Redesigning a nanobody against a Pedobacter cold-shock domain protein

The target is a protein from Pedobacter that contains a cold-shock domain (CSD), and the sequence used here may be just one domain of it. The binder is a nanobody (VHH) of 121 residues.

Target sequence: MSQQRKGVVAHIDIEQNSGIIIDENCQDIYFSFKDLLSSVTINSWVYFEIVLSDNGLIATNIVAI

Starting nanobody: QVQLQESGGGLVQAGGSLRLSCTYSGQTSGIYRMGWFRQAPGKERETVATIVFVDGMTQYADAVKGRFTISRDNAKDTVYLEMNSLKPEDTAVYYCASKEFSGGGSSFANWGQGTQVTVSS

Here is the predicted structure of the unmutated complex.
């Protein structure tokens, strides 16, 4: 069961269509562009949900604040 | 490729202070976090402090909170560790490391050679 989280976009890689969000606990959360609900840039604040995958925590339902 | 170079280590009396510097160069655009780590003889390497590039958010090991400060000067491509109120148990080789994005995952993949800090009683 996931809940909405807040974080900042710390990195975007256009070639890999993915990036990193740093959450409020200073954890690295991977995201793919497919999970974006709005446009983001580095330093955008976002709401998102965390899911656990085989490769760690990933962000979904990402929306810019 | 990223290159990291530490400086500022040395011998200091307990209660003293040191400032470590880590200059990063090369292909640095993928770096989003850097950190200081330390390893004492016979012990595992441990995290001391990290800093997030986008907003300056920091984390510290409990053993150094209130005594050490990590900071970054982006104009100089340098990360610092200000170490105050040093104790003999802070004696270690201190390493700077960078965390780069690598698709699906990320790790502290680039490391400096280390700088010795020795705190005498």
């Amino acid at each position: 069961m996931s809940q909405q989280r807040k974080g900042v976009v710390a990195h975007i890689d256009i070639e890999q269509n993915s990036g990193i969000i740093i959450d409020e606990n200073c954890q690295d959360i991977y995201f793919s562009f497919k999970d974006l609900l709005s446009s983001v840039t580095i330093n955008s604040w976002v709401y998102f949900e965390i899911v656990l995958s085989d490769n760690g925590l990933i962000a979904t339902n990402i929306v810019a604040i | 490729q990223v290159q990291l170079q530490e400086s500022g280590g040395g011998l200091v009396q307990a209660g003293g202070s040191l400032r470590l510097s880590c200059t990063y160069s090369g292909q640095t655009s993928g770096i989003y976090r850097m950190g200081w780590f330390r390893q004492a003889p016979g012990k595992e390497r441990e995290t001391v402090a990290t800093i997030v590039f986008v907003d300056g958010m920091t984390q510290y090991a409990d053993a150094v909170k209130g005594r050490f400060t990590i900071s970054r000067d982006n104009a100089k491509d340098t990360v610092y560790l200000e170490m105050n109120s040093l104790k003999p148990e802070d004696t270690a080789v201190y390493y700077c490391a960078s965390k780069e994005f690598s698709g699906g995952g990320s790790s502290f993949a680039n490391w400096g050679q280390g700088t010795q800090v020795t705190v005498s009683s």

The site lies mainly on the target's strands, where the hydrophobic V8, A10, I20, I22 and Y30 sit alongside H11, C26 and the acidic D13 and D28. Loop residues such as Q16, N25 and N55 complete it. Both chains are numbered sequentially, not by an antibody scheme.

Every structure and outcome here is computed, and none has been tested at the bench. Replacements are always in the nanobody. Each variant is built on the current lead and compared with it, beginning with the starting design.

1. What does G105R do in CDR3? The glycine has no steady contact with the target. Prediction: the modelled interface improves, and this variant becomes the current lead. The arginine finds no steady partner either, while binder R33 loses its packing against target C26 and binder G103 loses a backbone hydrogen bond to target Q16. The contacts do not explain the gain.

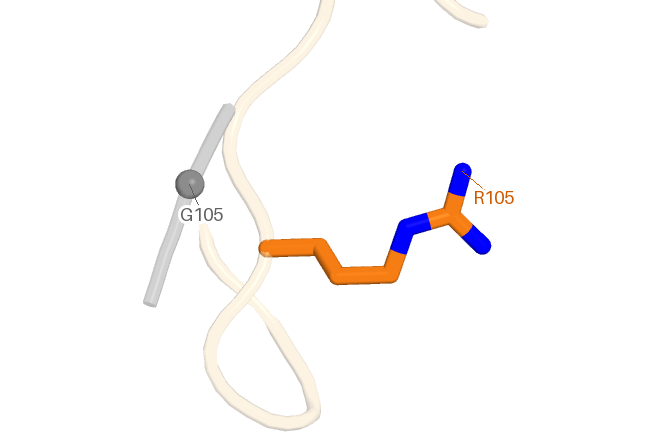
G105R, with the old residue in gray and the new one in orange; target residues, blue in these close-ups, are too distant to be drawn here. Only one of the repeated predictions is pictured each time, with dashes for its possible hydrogen bonds; a bond that most other predictions lack is treated as absent in the text.

2. How does Y32R fare in CDR1? The tyrosine rests against target A10, I20, I22 and D28, and hydrogen-bonds to D28. Prediction: the effect is strongly negative, and the nanobody can no longer be placed reliably. Arginine could in principle pair with D28, but a flexible, charged side chain is probably a poor substitute for a ring on this largely hydrophobic patch.

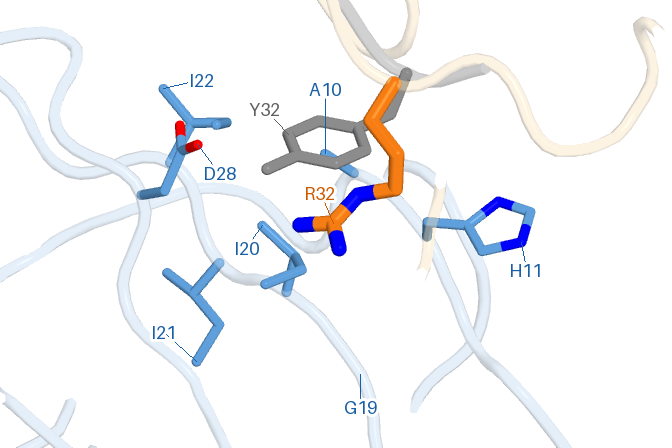
Y32R laid onto the earlier design's pose, near target A10, I20, I22 and D28.

3. What about Y32L? Leucine takes the place of the same tyrosine, with its hydrophobic contacts and its bond to target D28. Prediction: the modelled interface deteriorates sharply, leaving no trustworthy binding pose. Hydrophobicity alone seems insufficient here, so the flat ring, the hydroxyl or both probably matter.

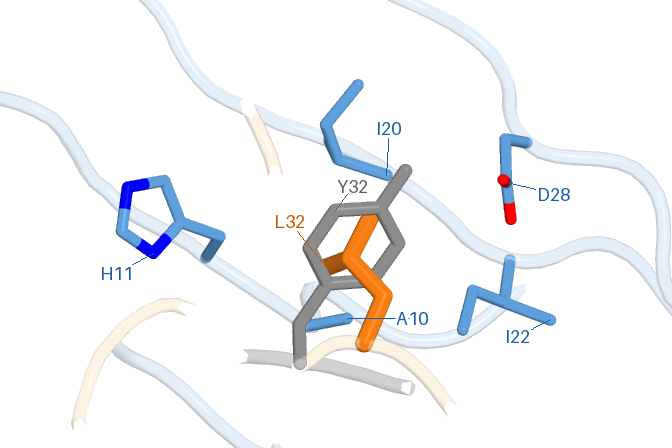
Y32L beside target A10, H11, I20, I22 and D28.

4. What happens with S106F in CDR3? The serine only grazes target I20 and D28. Prediction: the effect is about neutral, and the current lead stays. Phenylalanine settles against target I20, D28 and Y30, yet the extra contact brings no clear benefit.

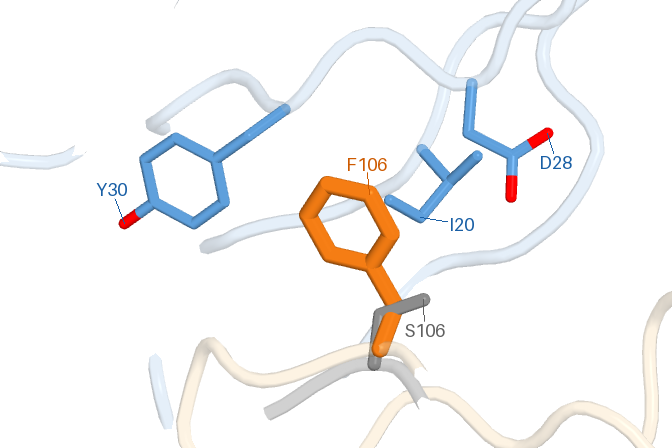
S106F with target I20, D28 and Y30.

5. And S106V? The same serine, at the fringe of target I20 and D28, now becomes a small branched residue. Prediction: the effect is negative. Valine does lean on target I20, so the contacts offer no clear explanation. Since serine and phenylalanine are both tolerated, branching close to the backbone may suit this loop poorly.

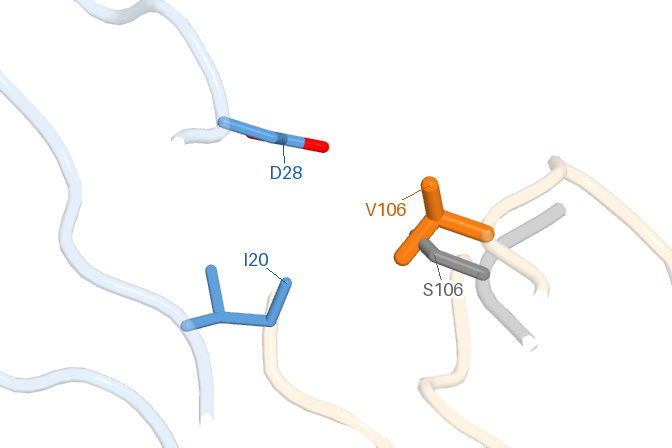
S106V with target I20 and D28.

6. What comes of R33S in CDR1? The arginine forms a salt bridge with target D28 and a hydrogen bond to the backbone of target C26. Prediction: the effect is severely negative, and the model cannot settle on a convincing complex. Serine is short and uncharged, so it presumably cannot stand in for either interaction.

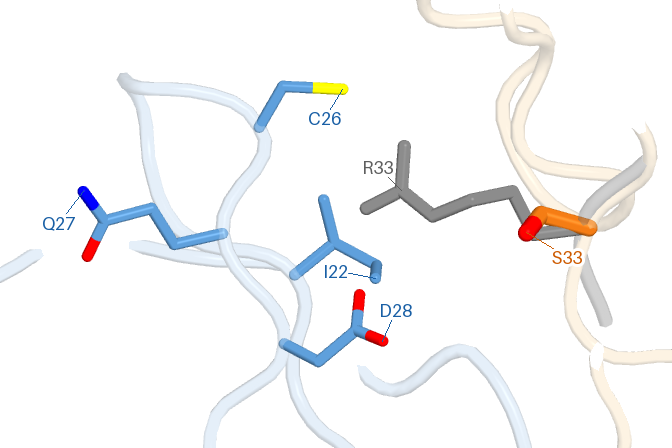
R33S laid onto the earlier design's pose, near target I22, C26, Q27 and D28.

7. How does Y32F+Q59K compare? Binder Y32 covers the hydrophobic patch and bonds to target D28, while Q59 in CDR2 touches target C26 and hydrogen-bonds to the backbone of target N25. Prediction: the modelled interface deteriorates. F32 keeps contact with target I20, I22 and D28 but loses A10 and the hydrogen bond. K59 keeps C26 but loses the bond to N25. The missing hydroxyl is a plausible cause, though the two replacements cannot be judged separately.

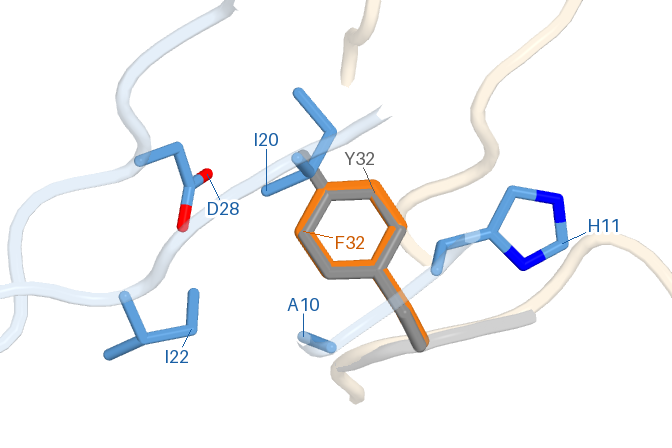
Y32F, one of the two replacements, with target A10, I20, I22 and D28.

8. What does G104A bring to CDR3? The glycine makes only glancing contact with target Q16. Prediction: the effect is positive, and this is the new current lead, carrying G104A+G105R. Alanine nestles against target Y30 and N55. Binder R33 regains its packing with target C26 and binder F101 reaches target Q16, although binder Y32 loses target A10. The methyl group may help by adding surface and restraining a glycine-rich loop.

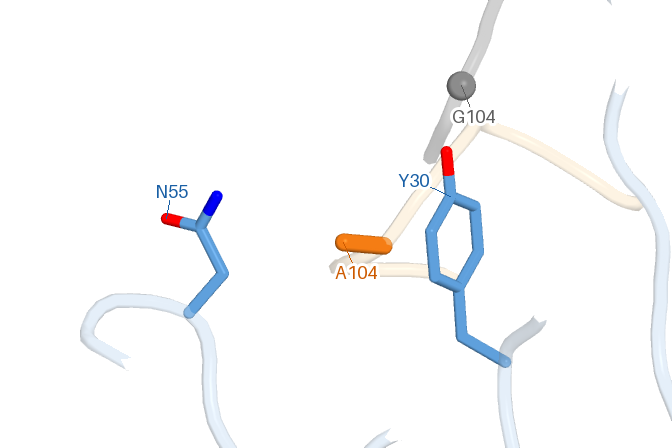
G104A with target Y30 and N55, the old binder laid onto the new pose.

9. What is the effect of V54L in CDR2? The valine sits against target V8, A10, I42 and N43. Prediction: the modelled interface deteriorates badly, with no dependable placement of the nanobody. Both residues are hydrophobic, which points to fit: the longer, differently branched leucine probably crowds a spot that suits valine.

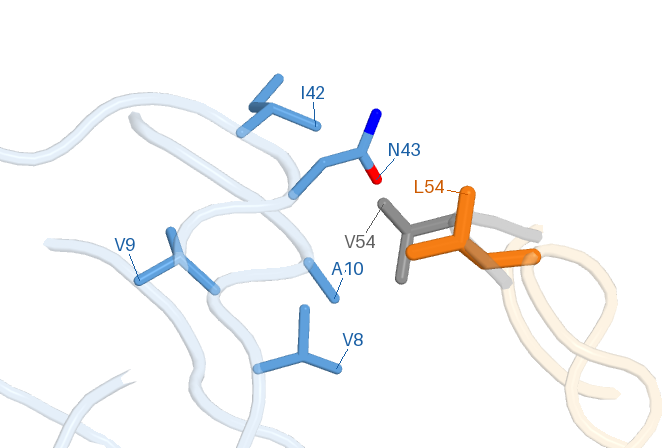
V54L among target V8, V9, A10, I42 and N43.

10. Where does Q59I lead? The glutamine touches target C26 and hydrogen-bonds to the backbone of target N25. Prediction: there is little change, and glutamine is kept. Isoleucine holds the C26 contact without the hydrogen bond, which therefore looks dispensable. That shifts suspicion in variant 7 toward Y32F, although lysine at 59 could carry a cost of its own.

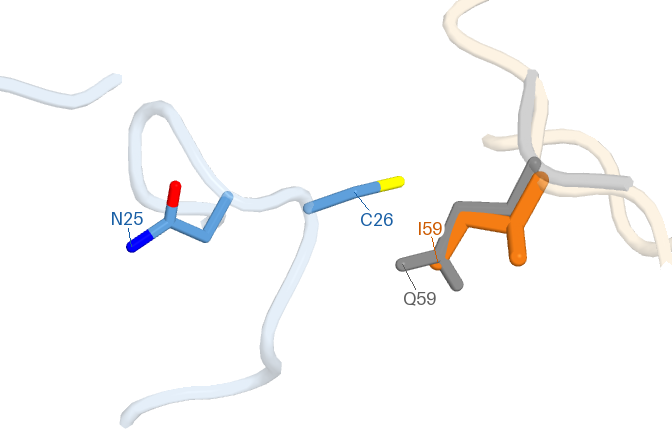
Q59I next to target N25 and C26.

11. How does G103R play out in CDR3? The glycine just brushes target Q16 and Y30. Prediction: the effect is negative. Arginine lies against target Y30 and hydrogen-bonds to it, but neighbouring binder A104 loses its own contact with that tyrosine. The large side chain may disturb a loop arrangement that glycine allows.

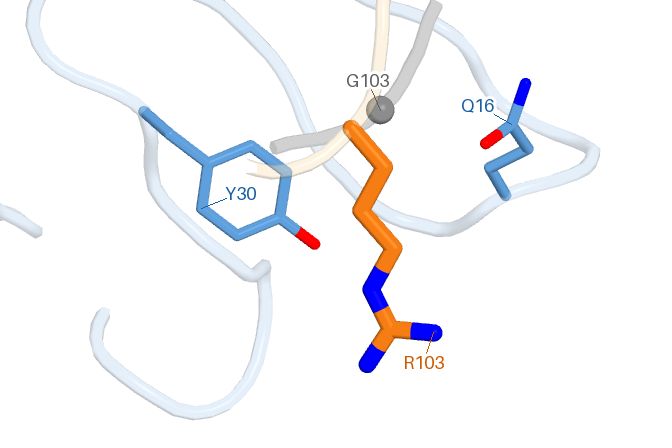
G103R with target Q16 and Y30.

12. What follows from G30S+M57R? Binder G30 in CDR1 is in faint contact with target H11, and M57 in CDR2 rests on target C26. Prediction: the modelled interface improves, and both replacements join the current lead. S30 remains marginal, whereas R57 lies against target I22 and hydrogen-bonds to the backbones of I22 and D23. Backbone hydrogen bonds also appear from binder S29 to target H11 and from binder G103 to target D13, and binder Y32 recovers target A10. In exchange, binder R33, K99 and F101 lose packing against target C26, D28 and Q16, respectively. Arginine is well suited to reaching backbone carbonyls, but serine could be reshaping CDR1, so neither can claim the gain alone.

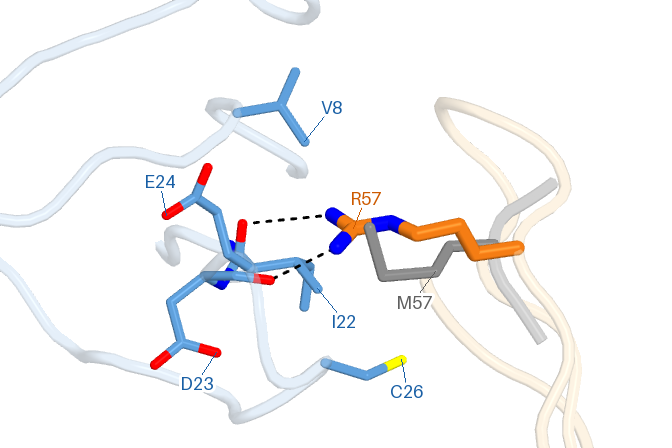
M57R, one of the two replacements, with target I22, D23, E24 and C26.

13. What does R33P do? The arginine still bridges to target D28 and bonds to the backbone of target C26. Prediction: a large negative effect, with no credible pose for the complex. Proline may strain the backbone, but the similar result with serine suggests that losing arginine's charge and reach is reason enough.

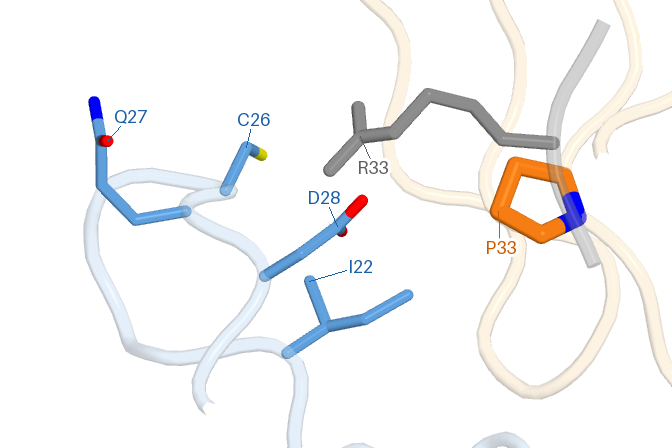
R33P near target I22, C26, Q27 and D28.

14. How does Y32V compare? In the current lead, the tyrosine contacts target A10, I20, I22 and D28 and keeps its hydrogen bond to D28. Prediction: the modelled interface deteriorates. Valine reaches only target I20. Binder R57 also loses its packing with target I22, while binder R33 regains packing with target C26. Like the other replacements here, valine lacks the combination of ring and hydroxyl. The drop is milder than with leucine, but the lead has changed in between, so the two are not directly comparable.

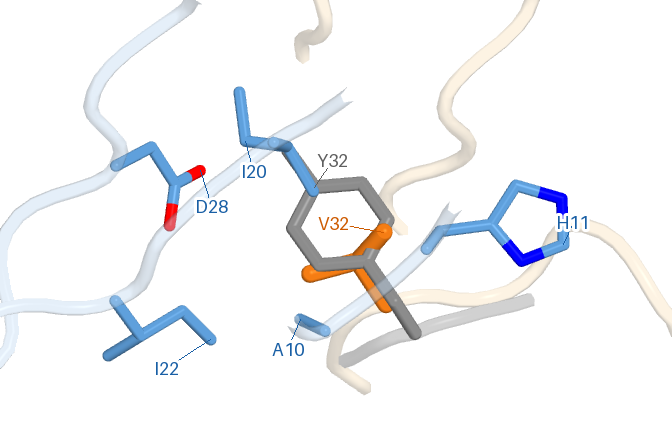
Y32V with target A10, I20, I22 and D28.

15. What happens with Q59V? By now the glutamine touches only target C26. Prediction: the modelled interface is essentially unchanged, and the current lead stands. Valine preserves that contact, as isoleucine did, which suggests a fairly permissive position.

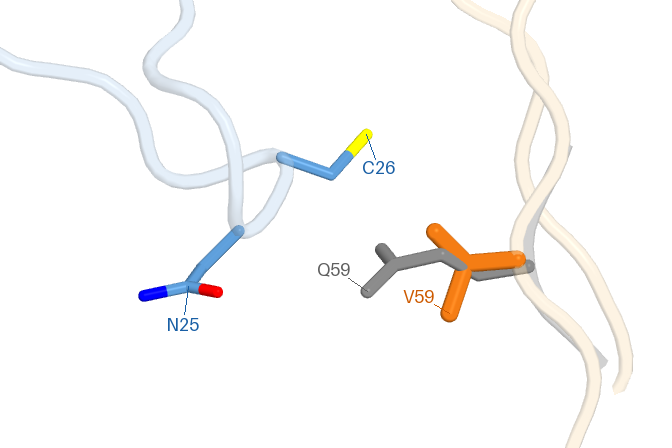
Q59V beside target N25 and C26.

16. What comes of K99L+F101Y in CDR3? Binder K99 forms a salt bridge with target D28, and F101 spreads over target H11, D13, S18, G19, I20 and Y30. Prediction: the effect is negative. L99 hardly reaches D28. Y101 adds hydrogen bonds to target S18 and the G19 backbone but loses Y30. Elsewhere, the backbone bonds from binder S29 and G103 to target H11 and D13 disappear, as does the packing of binder R57 against target I22. Binder Y32 picks up target H11, and binder A104 touches target Y30 again. The lost salt bridge may outweigh the new bonds, though neither replacement is tried alone.

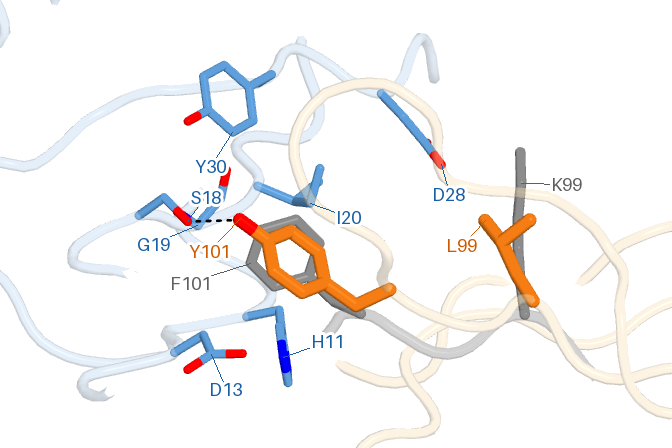
K99L+F101Y with target H11, D13, S18, G19, I20, D28 and Y30.

The best design overall is variant 12, which carries G30S+M57R+G104A+G105R. Its predicted interface is far better than the starting one and is modelled with confidence. In this complex, binder R105, at first without a steady partner, lies against target Y30 and N55 and hydrogen-bonds to target S53 and the N55 backbone.

Final nanobody: QVQLQESGGGLVQAGGSLRLSCTYSGQTSSIYRMGWFRQAPGKERETVATIVFVDGRTQYADAVKGRFTISRDNAKDTVYLEMNSLKPEDTAVYYCASKEFSGARSSFANWGQGTQVTVSS

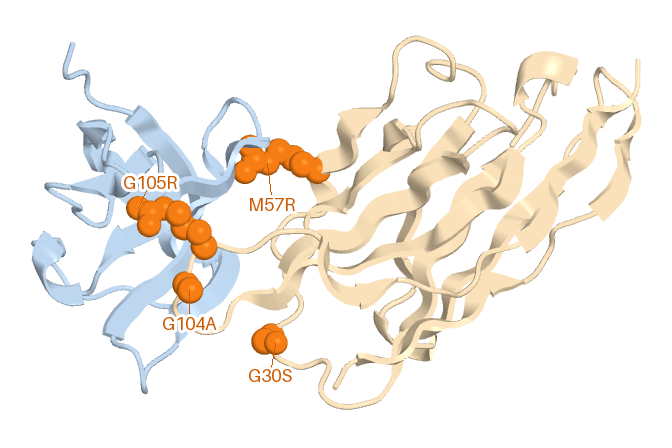
The whole final complex, with the target in pale blue, the nanobody in pale orange and the side chains that differ from the start as orange spheres.

So what does this target want from a binder? The predictions favor an interface built around target D28 and the hydrophobic surface beside it. Tyrosine at binder position 32 covers target A10, I20 and I22 while bonding to D28, and arginine at 33 pairs with the same aspartate. A compact valine at 54 fits against target V8, A10 and N43. Lysine at 99 adds another charge at D28 and phenylalanine at 101 spans the stretch from target H11 to Y30, though these two are only ever changed together.

Around that core, the predictions favor glycine at binder position 103, alanine at 104 and arginine at 105, along with the pairing of serine at 30 and arginine at 57. Position 59 accepts glutamine, isoleucine or valine, and 106 accepts serine or phenylalanine. They argue most strongly against replacing binder Y32 or R33 and against leucine at 54, and they also disfavor arginine at 103 and valine at 106. Extra contacts at the edge of this site do not by themselves make a better predicted interface.